Researcher: The target is a CspA-family cold shock protein from Bacteroidota: MRIRGIVRYITLETGFWGIESEDGEKYIPVNMPEQLKNEGRQVEIEAETVGSMSGLQMWGQYVKVLSFET

The starting design is an antibody Fv: VH: QVQLVQSGAEVKKPGASVKVSCKGSGYNSTSYLDHWVRQAPGQRLEWIGEILAHFGYRKYNQKFKGRVTLTVDISASTAYMELSSLRSEDTAVYYCAREDTEEDPGKMIWGQGTLVTVSS VL: DVVMTQSPLSLPVTPGEPASISCRSSQSLLTSLGKNLLNWYLQKPGQSPQLLIYGASTRASGVPDRFSGSGSGTDFTLKISRVEAEDVGVYYCMQNLKSPLTFGQGTKVEIK

In silico complex, binder last:
Amino acid sequence: MRIRGIVRYITLETGFWGIESEDGEKYIPVNMPEQLKNEGRQVEIEAETVGSMSGLQMWGQYVKVLSFET
Amino acid sequence: QVQLVQSGAEVKKPGASVKVSCKGSGYNSTSYLDHWVRQAPGQRLEWIGEILAHFGYRKYNQKFKGRVTLTVDISASTAYMELSSLRSEDTAVYYCAREDTEEDPGKMIWGQGTLVTVSS
Amino acid sequence: DVVMTQSPLSLPVTPGEPASISCRSSQSLLTSLGKNLLNWYLQKPGQSPQLLIYGASTRASGVPDRFSGSGSGTDFTLKISRVEAEDVGVYYCMQNLKSPLTFGQGTKVEIK
Repeated sequence: MRIRGIVRYITLETGFWGIESEDGEKYIPVNMPEQLKNEGRQVEIEAETVGSMSGLQMWGQYVKVLSFET
Repeated sequence: QVQLVQSGAEVKKPGASVKVSCKGSGYNSTSYLDHWVRQAPGQRLEWIGEILAHFGYRKYNQKFKGRVTLTVDISASTAYMELSSLRSEDTAVYYCAREDTEEDPGKMIWGQGTLVTVSS
Repeated sequence: DVVMTQSPLSLPVTPGEPASISCRSSQSLLTSLGKNLLNWYLQKPGQSPQLLIYGASTRASGVPDRFSGSGSGTDFTLKISRVEAEDVGVYYCMQNLKSPLTFGQGTKVEIK
């Protein structure tokens, strides 16, 4: 799936990097690339959804990043 | 470059299980994507699965469906691969390969390999 | 599974001359963002595999510029412009688009 959005650092729990898409969906990359770890960075990614995982993260949908552009 | 240290060779009977350990100098639970790969005699490198501890992320090669479990003990800086219901075709050298999301995509630090022999 | 096919499987070379290795995938490795998820690795004798090229054509940090990758979709090539003695070993292509991750058979490069 293709996701275009803004990188956010979410301070819930231990903190994590997320992407808020242009249509308001929220995503949590399990393998966030270091190059994308900047608050407010506009990004476009190719990702796949990750199924149910352990944890209490309710902020968004887990994804694995396959490729990206900035 | 720091090499990962794997547990020693094992000899198992069909139907048994094996648990291979992989230890580094520390464990970055937010950036380490640990892969497990094996190579049987005369065969290609074969990907078993991957784990990233921060979110409990795991993905397995469906060829091993239900027989493989990947875990990490962060406090011991040790990753584990457990393979159950062993068969003779599981005889191979098993490697851990650590990808770090802070490095080039696909750059890995490998363990020395663990020979697992399954014989009746 | 995506099948990765390398050719040749054995490549004897003379130092100073070019070498070329082919890798073909059974499916396109191109993402919707125009990225090819194809990596090249070299396993030198007695060593772990080292990354040479990622994204089909991007050299990894510290890799000499005599190594280059090209191709897109299903056909990829690794070239060594002038082979050096330290370039001997087994070269692998690997796809990282679809699970399971899959490797080519390997190409053994050796001095003739």

How does it sit?

Modeller: With each chain numbered sequentially, heavy Phe55 rests on target Phe16, Ile28, Val30 and Tyr62, with heavy Tyr57 alongside. Heavy Thr101 shares a backbone hydrogen bond with target Glu34, while light CDR1 covers the strands around target Glu46 and Ser67. All structures and outcomes here are computed predictions, not laboratory measurements.

Researcher: Call the best design so far the parent sequence. Tell me whether heavy T101N, light L33V and light L37M leave the antibody holding the target more or less tightly than the parent sequence does.

Modeller: Far less tightly, in the prediction. The original residues touch target Asn31, Ile45 and Leu66, respectively. The mutant cannot be placed reliably, so contacts cannot identify a culprit.

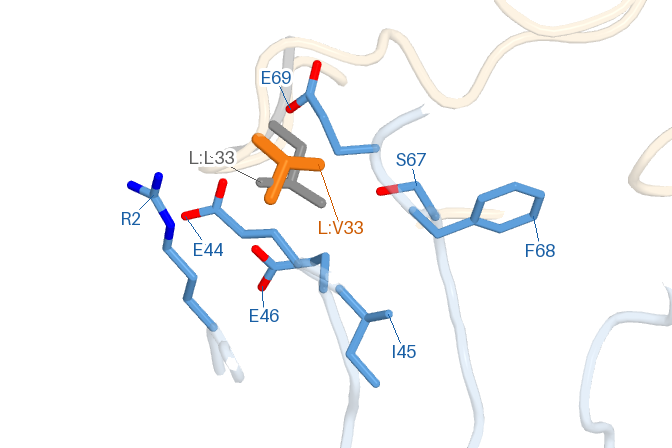
Light L33V near target Ile45 and Phe68, with the old side chain gray, the new orange and target residues blue. Throughout, dashed lines are the polar contacts of just the one model drawn; the text goes by what most predictions agree on, which may be fewer bonds.

Researcher: Are light S32A, L37Y and N96S an upgrade or a downgrade?

Modeller: A large predicted downgrade, with no dependable pose. Alanine lacks the hydroxyl that bonds to target Glu46, and tyrosine might crowd target Leu66, but neither effect is isolated.

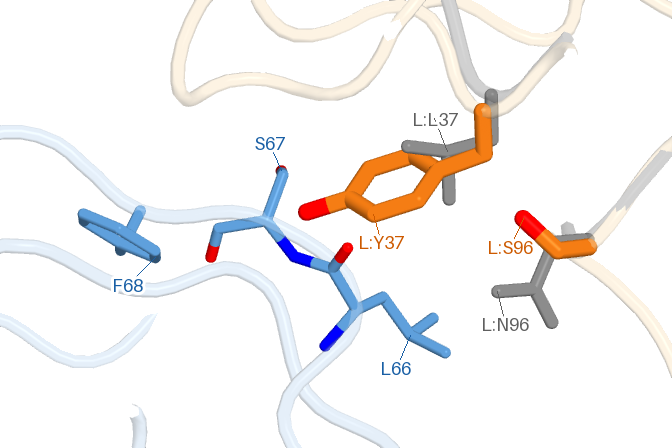
Light L37Y and N96S overlaid on the parent pose near target Leu66.

Researcher: What do heavy F55W, heavy E102L and light S32R do to affinity?

Modeller: They lower predicted affinity sharply, leaving the pose uncertain. Removing a negative charge near target Glu34 seems helpful, but tryptophan and arginine may be too bulky for the existing contacts.

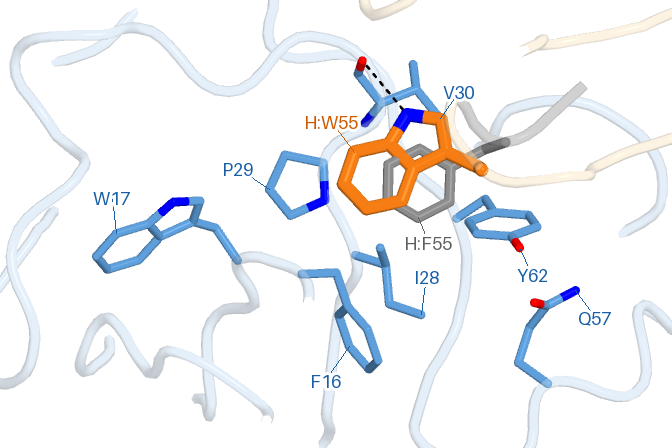
Heavy F55W near target Phe16, Ile28 and Tyr62.

Researcher: Does the antibody bind better or worse with heavy L52Q, heavy P105L and light L33F?

Modeller: Far better in the prediction, making this the parent sequence. Heavy Leu105 reaches target Pro33, Val65 and Phe68, where proline had no lasting contact. Light Phe33 keeps target Ile45 and Phe68 and adds Ser67 and Glu69, while heavy Gln52 only grazes target Val30. Extra hydrophobic burial probably helps, though the swaps share credit.

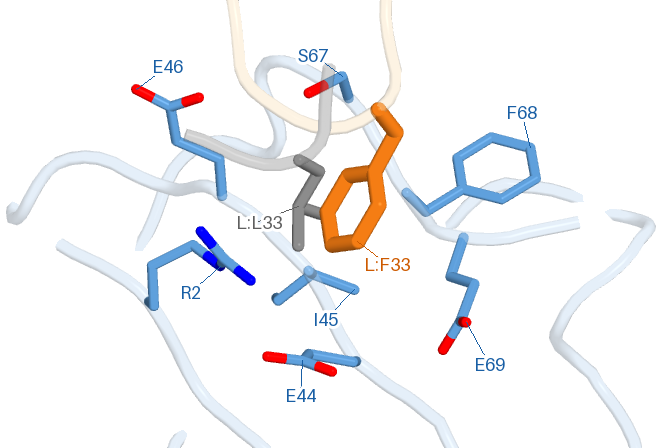
Light L33F near target Ile45, Phe68 and Glu69.

Researcher: Is heavy L105F an upgrade or a downgrade?

Modeller: Neither; a predicted sideways move. The ring adds contacts with target Leu66 and Ser67, but leucine apparently covers enough already, and it stays.

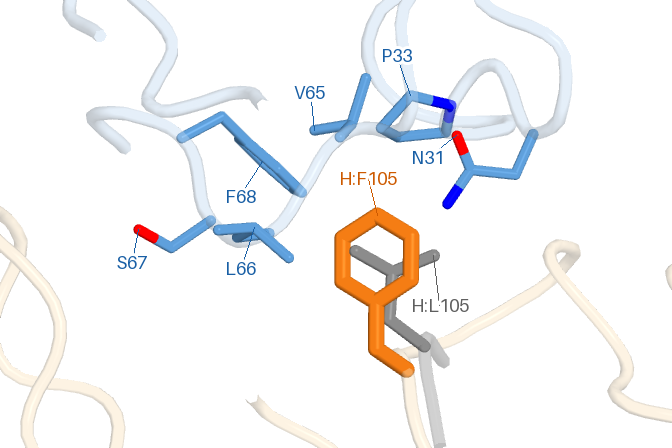
Heavy L105F near target Pro33, Val65 and Phe68.

Researcher: What does heavy F55S do to affinity?

Modeller: It lowers predicted affinity. Serine still touches target Tyr62 but gives up Phe16, Ile28 and Val30. New hydrogen bonds nearby seem unable to make up for uncovering that hydrophobic patch.

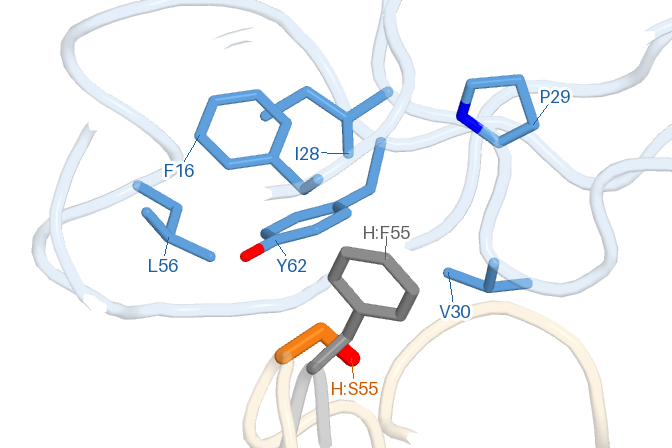
Heavy F55S near target Phe16, Val30 and Tyr62.

Researcher: Do heavy L33G and Y57E leave the antibody a better or worse binder?

Modeller: Worse, as modelled. Glycine loses a faint touch on target Lys64, and glutamate trades target Val30 and Val50 for Ser52 and Tyr62. Losing the ring against those valines may be the cost.

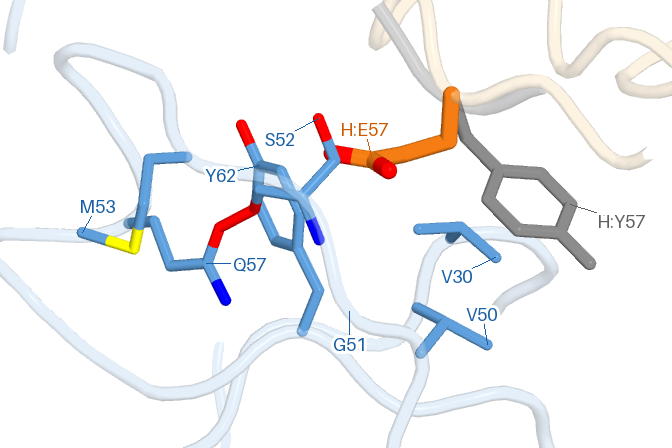
Heavy Y57E near target Val30, Val50 and Tyr62.

Researcher: Is heavy T101S with light K98E an upgrade or a downgrade?

Modeller: A predicted upgrade, and both carry forward. Heavy Ser101 keeps the backbone bond to target Glu34, while light Glu98 merely brushes target Glu48. Heavy Thr30 and Ser31 gain bonds to target Met32's backbone, although heavy Glu50 loses its salt bridge to target Lys64. The benefit may be indirect.

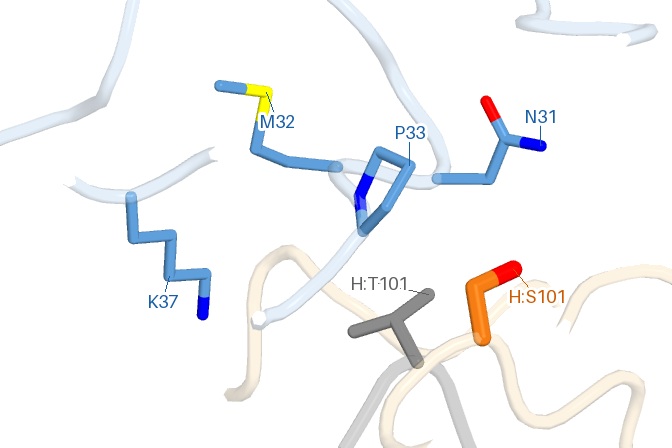
Heavy T101S near target Asn31 and Met32.

Researcher: How do heavy F55N and E103Q affect affinity?

Modeller: Computed affinity falls steeply, and the pose shifts. Heavy Asn55 leaves the hydrophobic patch, and heavy Gln103 loses the backbone bond to target Gln35. Asparagine may be too polar there, though either swap could contribute.

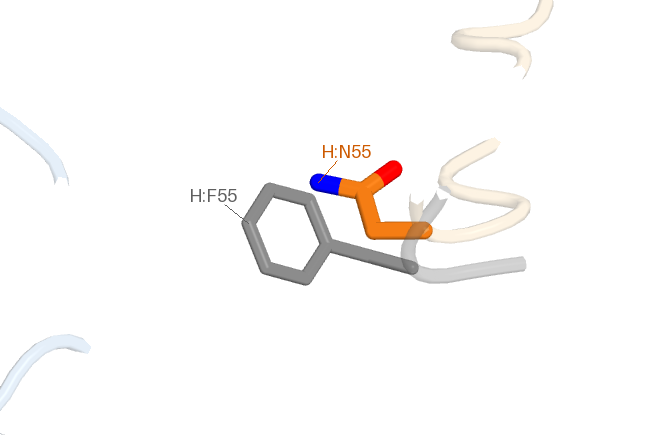
Heavy F55N, with the old binder overlaid on the new pose and no target residue close enough to draw.

Researcher: Better or worse with light T31I and E98D?

Modeller: Binding is predicted to be worse. Isoleucine adds packing but loses the hydrogen bond to target Ser67, and aspartate puts negative charge near target Glu48. Either could hurt.

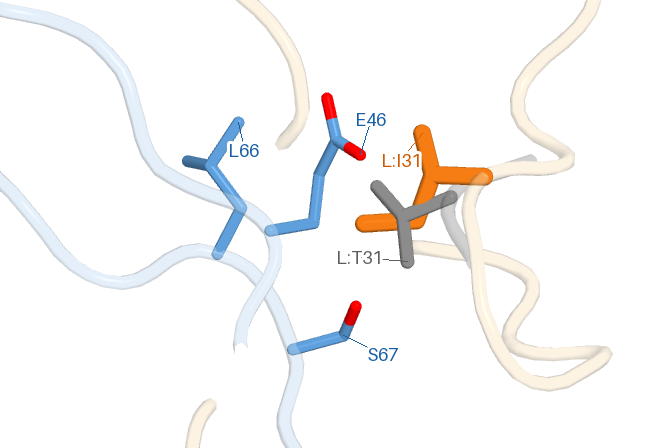
Light T31I near target Glu46, Leu66 and Ser67.

Researcher: Are heavy Q52Y, light T31D and light E98H an upgrade or a downgrade?

Modeller: A large modelled downgrade. Tyrosine loses glutamine's bond to target Val30's backbone, and histidine finds no stable partner. Aspartate still bonds to target Ser67, but its charge may suit nearby target Glu46 poorly.

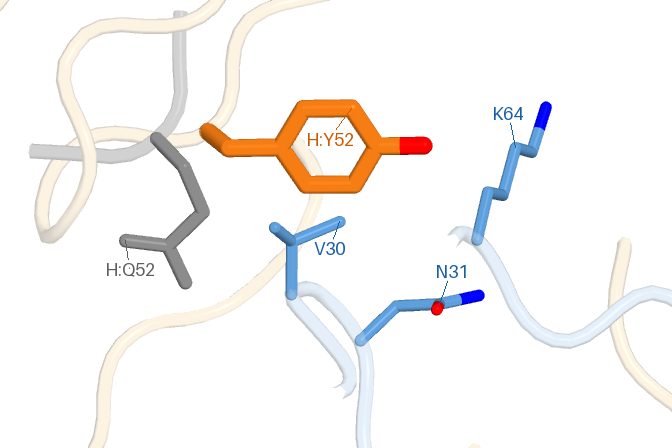
Heavy Q52Y near target Val30, Asn31 and Lys64.

Researcher: What do heavy S101K and light S32R do to affinity?

Modeller: They greatly lower expected affinity, and no trustworthy pose emerges. Heavy Ser101 lies against target Asn31, and light Ser32 bonds to target Arg2, Glu46 and Ser67. Long, charged replacements may not fit.

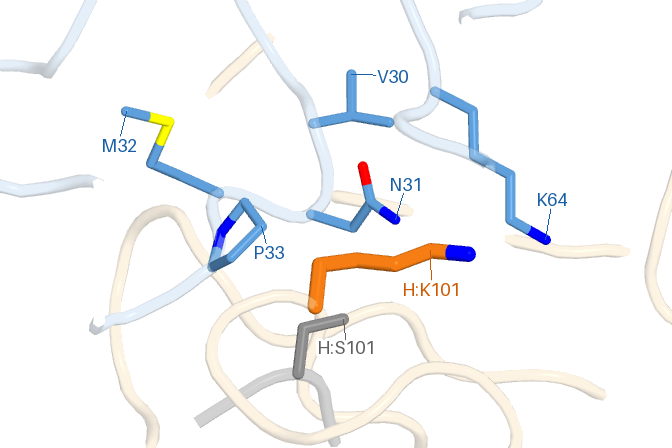
Heavy S101K overlaid on the parent pose near target Asn31 and Met32.

Researcher: Does the heavy F55L mutant bind better or worse than the parent sequence?

Modeller: Better, by prediction, so it is kept. Leucine retains target Phe16, Ile28, Val30 and Tyr62, adding a backbone hydrogen bond to the last. The patch seems to need hydrophobic cover without requiring a ring.

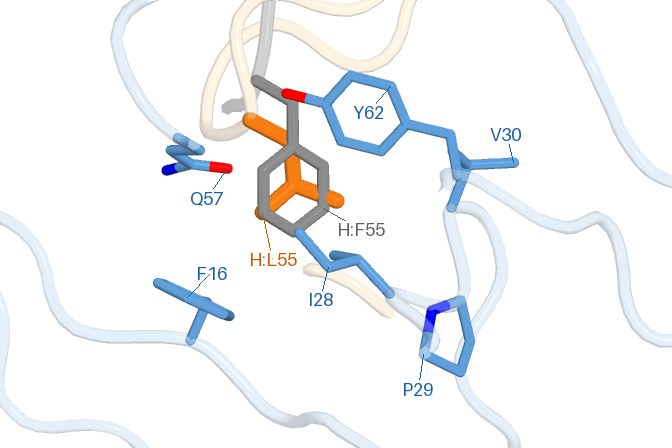
Heavy F55L near target Phe16, Ile28 and Tyr62.

Researcher: Is heavy S31D an upgrade or a downgrade?

Modeller: A predicted downgrade. Serine's hydrogen bonds to target Met32, Glu34 and Lys37 give way to a salt bridge with that lysine, and heavy Thr30 loses its bonds too. The network appears worth more than the charge pair.

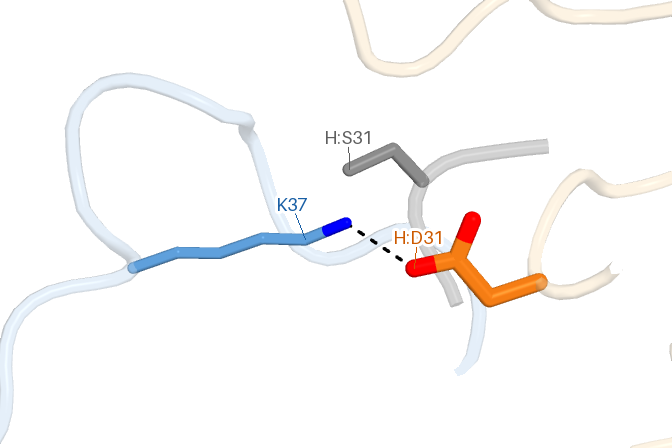
Heavy S31D near target Lys37, with the old binder overlaid on the new pose.

Researcher: What does heavy Y57V do to affinity?

Modeller: It lowers modelled affinity sharply. Contacts with target Val30, Val50 and Tyr62 vanish and the pose shifts, suggesting valine is too short to span them.

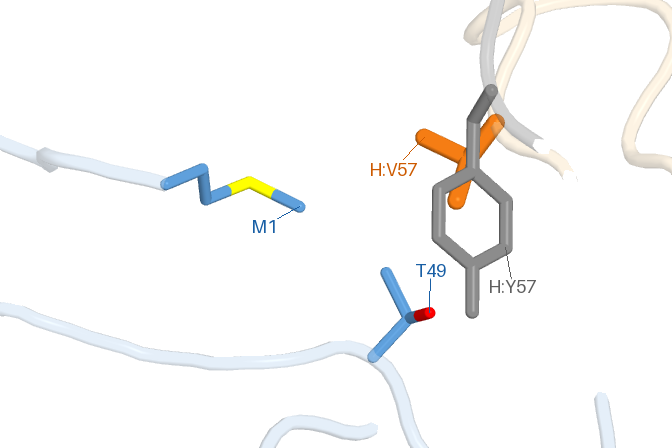
Heavy Y57V near target Met1 and Thr49, with the old binder overlaid on the new pose.

Researcher: Better or worse with heavy Y57F and light T31V?

Modeller: Far worse in predicted binding, with a different pose. Heavy Phe57 now meets target Met1, and light Val31 meets target Val30 instead of Ser67. Each swap removes a hydroxyl, but their effects cannot be separated.

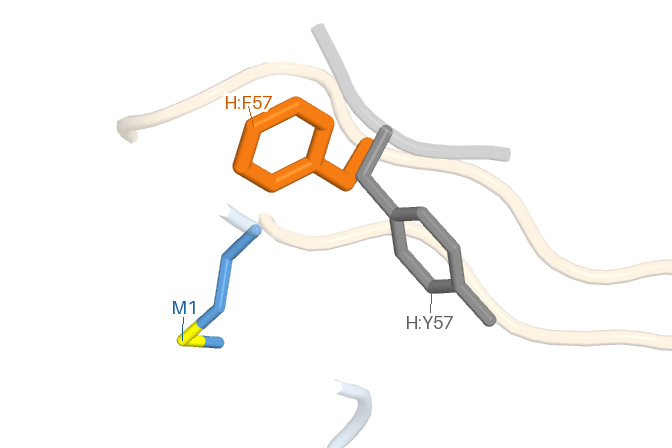
Heavy Y57F near target Met1, with the old binder overlaid on the new pose.

Researcher: Are heavy L55F, heavy E102D and light F33L an upgrade or a downgrade?

Modeller: A large predicted downgrade. Both reversions still cover their patches, and aspartate touches target Glu34. Bonds to target Tyr62 and Gly15 disappear, but the contacts only partly explain so large a drop.

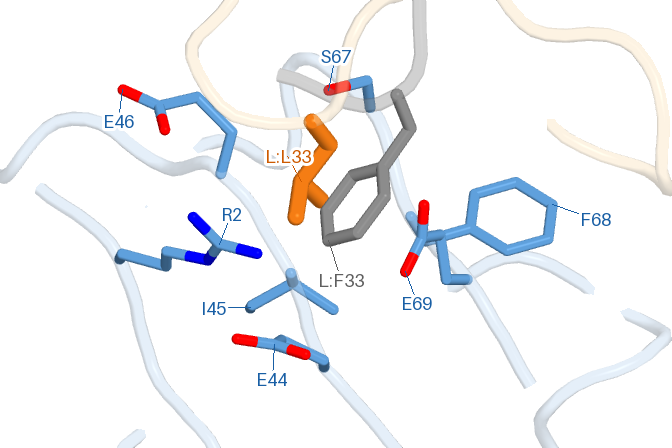
Light F33L near target Ile45, Phe68 and Glu69.

Researcher: Which design comes out best?

Modeller: The mutant carrying heavy L52Q, F55L, T101S and P105L with light L33F and K98E, predicted to bind far better than the start: VH: QVQLVQSGAEVKKPGASVKVSCKGSGYNSTSYLDHWVRQAPGQRLEWIGEIQAHLGYRKYNQKFKGRVTLTVDISASTAYMELSSLRSEDTAVYYCAREDSEEDLGKMIWGQGTLVTVSS VL: DVVMTQSPLSLPVTPGEPASISCRSSQSLLTSFGKNLLNWYLQKPGQSPQLLIYGASTRASGVPDRFSGSGSGTDFTLKISRVEAEDVGVYYCMQNLESPLTFGQGTKVEIK

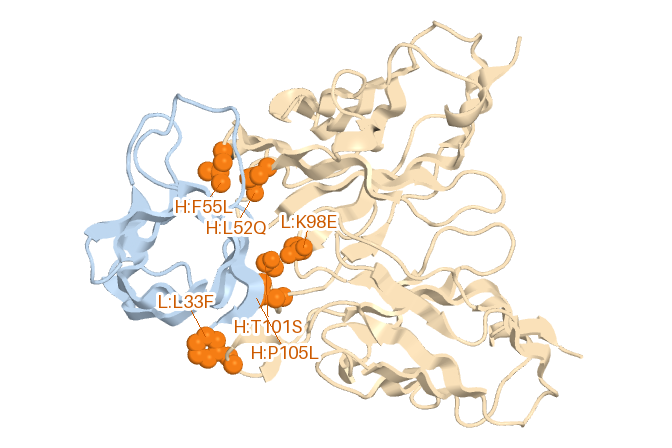
The final complex, with the target pale blue, the binder pale orange and changed side chains as orange spheres.

Researcher: What does this target want from a binder?

Modeller: The predictions favor covering two hydrophobic patches. Around target Val30 and Tyr62, single swaps support leucine at heavy 55 and tyrosine at heavy 57. Around target Phe68, the favored residues are leucine or phenylalanine at heavy 105 and phenylalanine at light 33, though their separate contributions are unknown.

They also favor neutral hydrogen bonders: heavy Thr30, Ser31, Gln52 and Ser101 along the target stretch from Val30 to Lys37, and light Thr31 and Ser32 beside target Glu46 and Ser67.

The predictions argue against small polar residues at heavy 55, a short side chain at heavy 57 and aspartate at heavy 31. On the weaker evidence of combined swaps, they also favor avoiding long, charged residues at heavy 101 or light 32, and keeping the hydroxyls at light 31 and 32.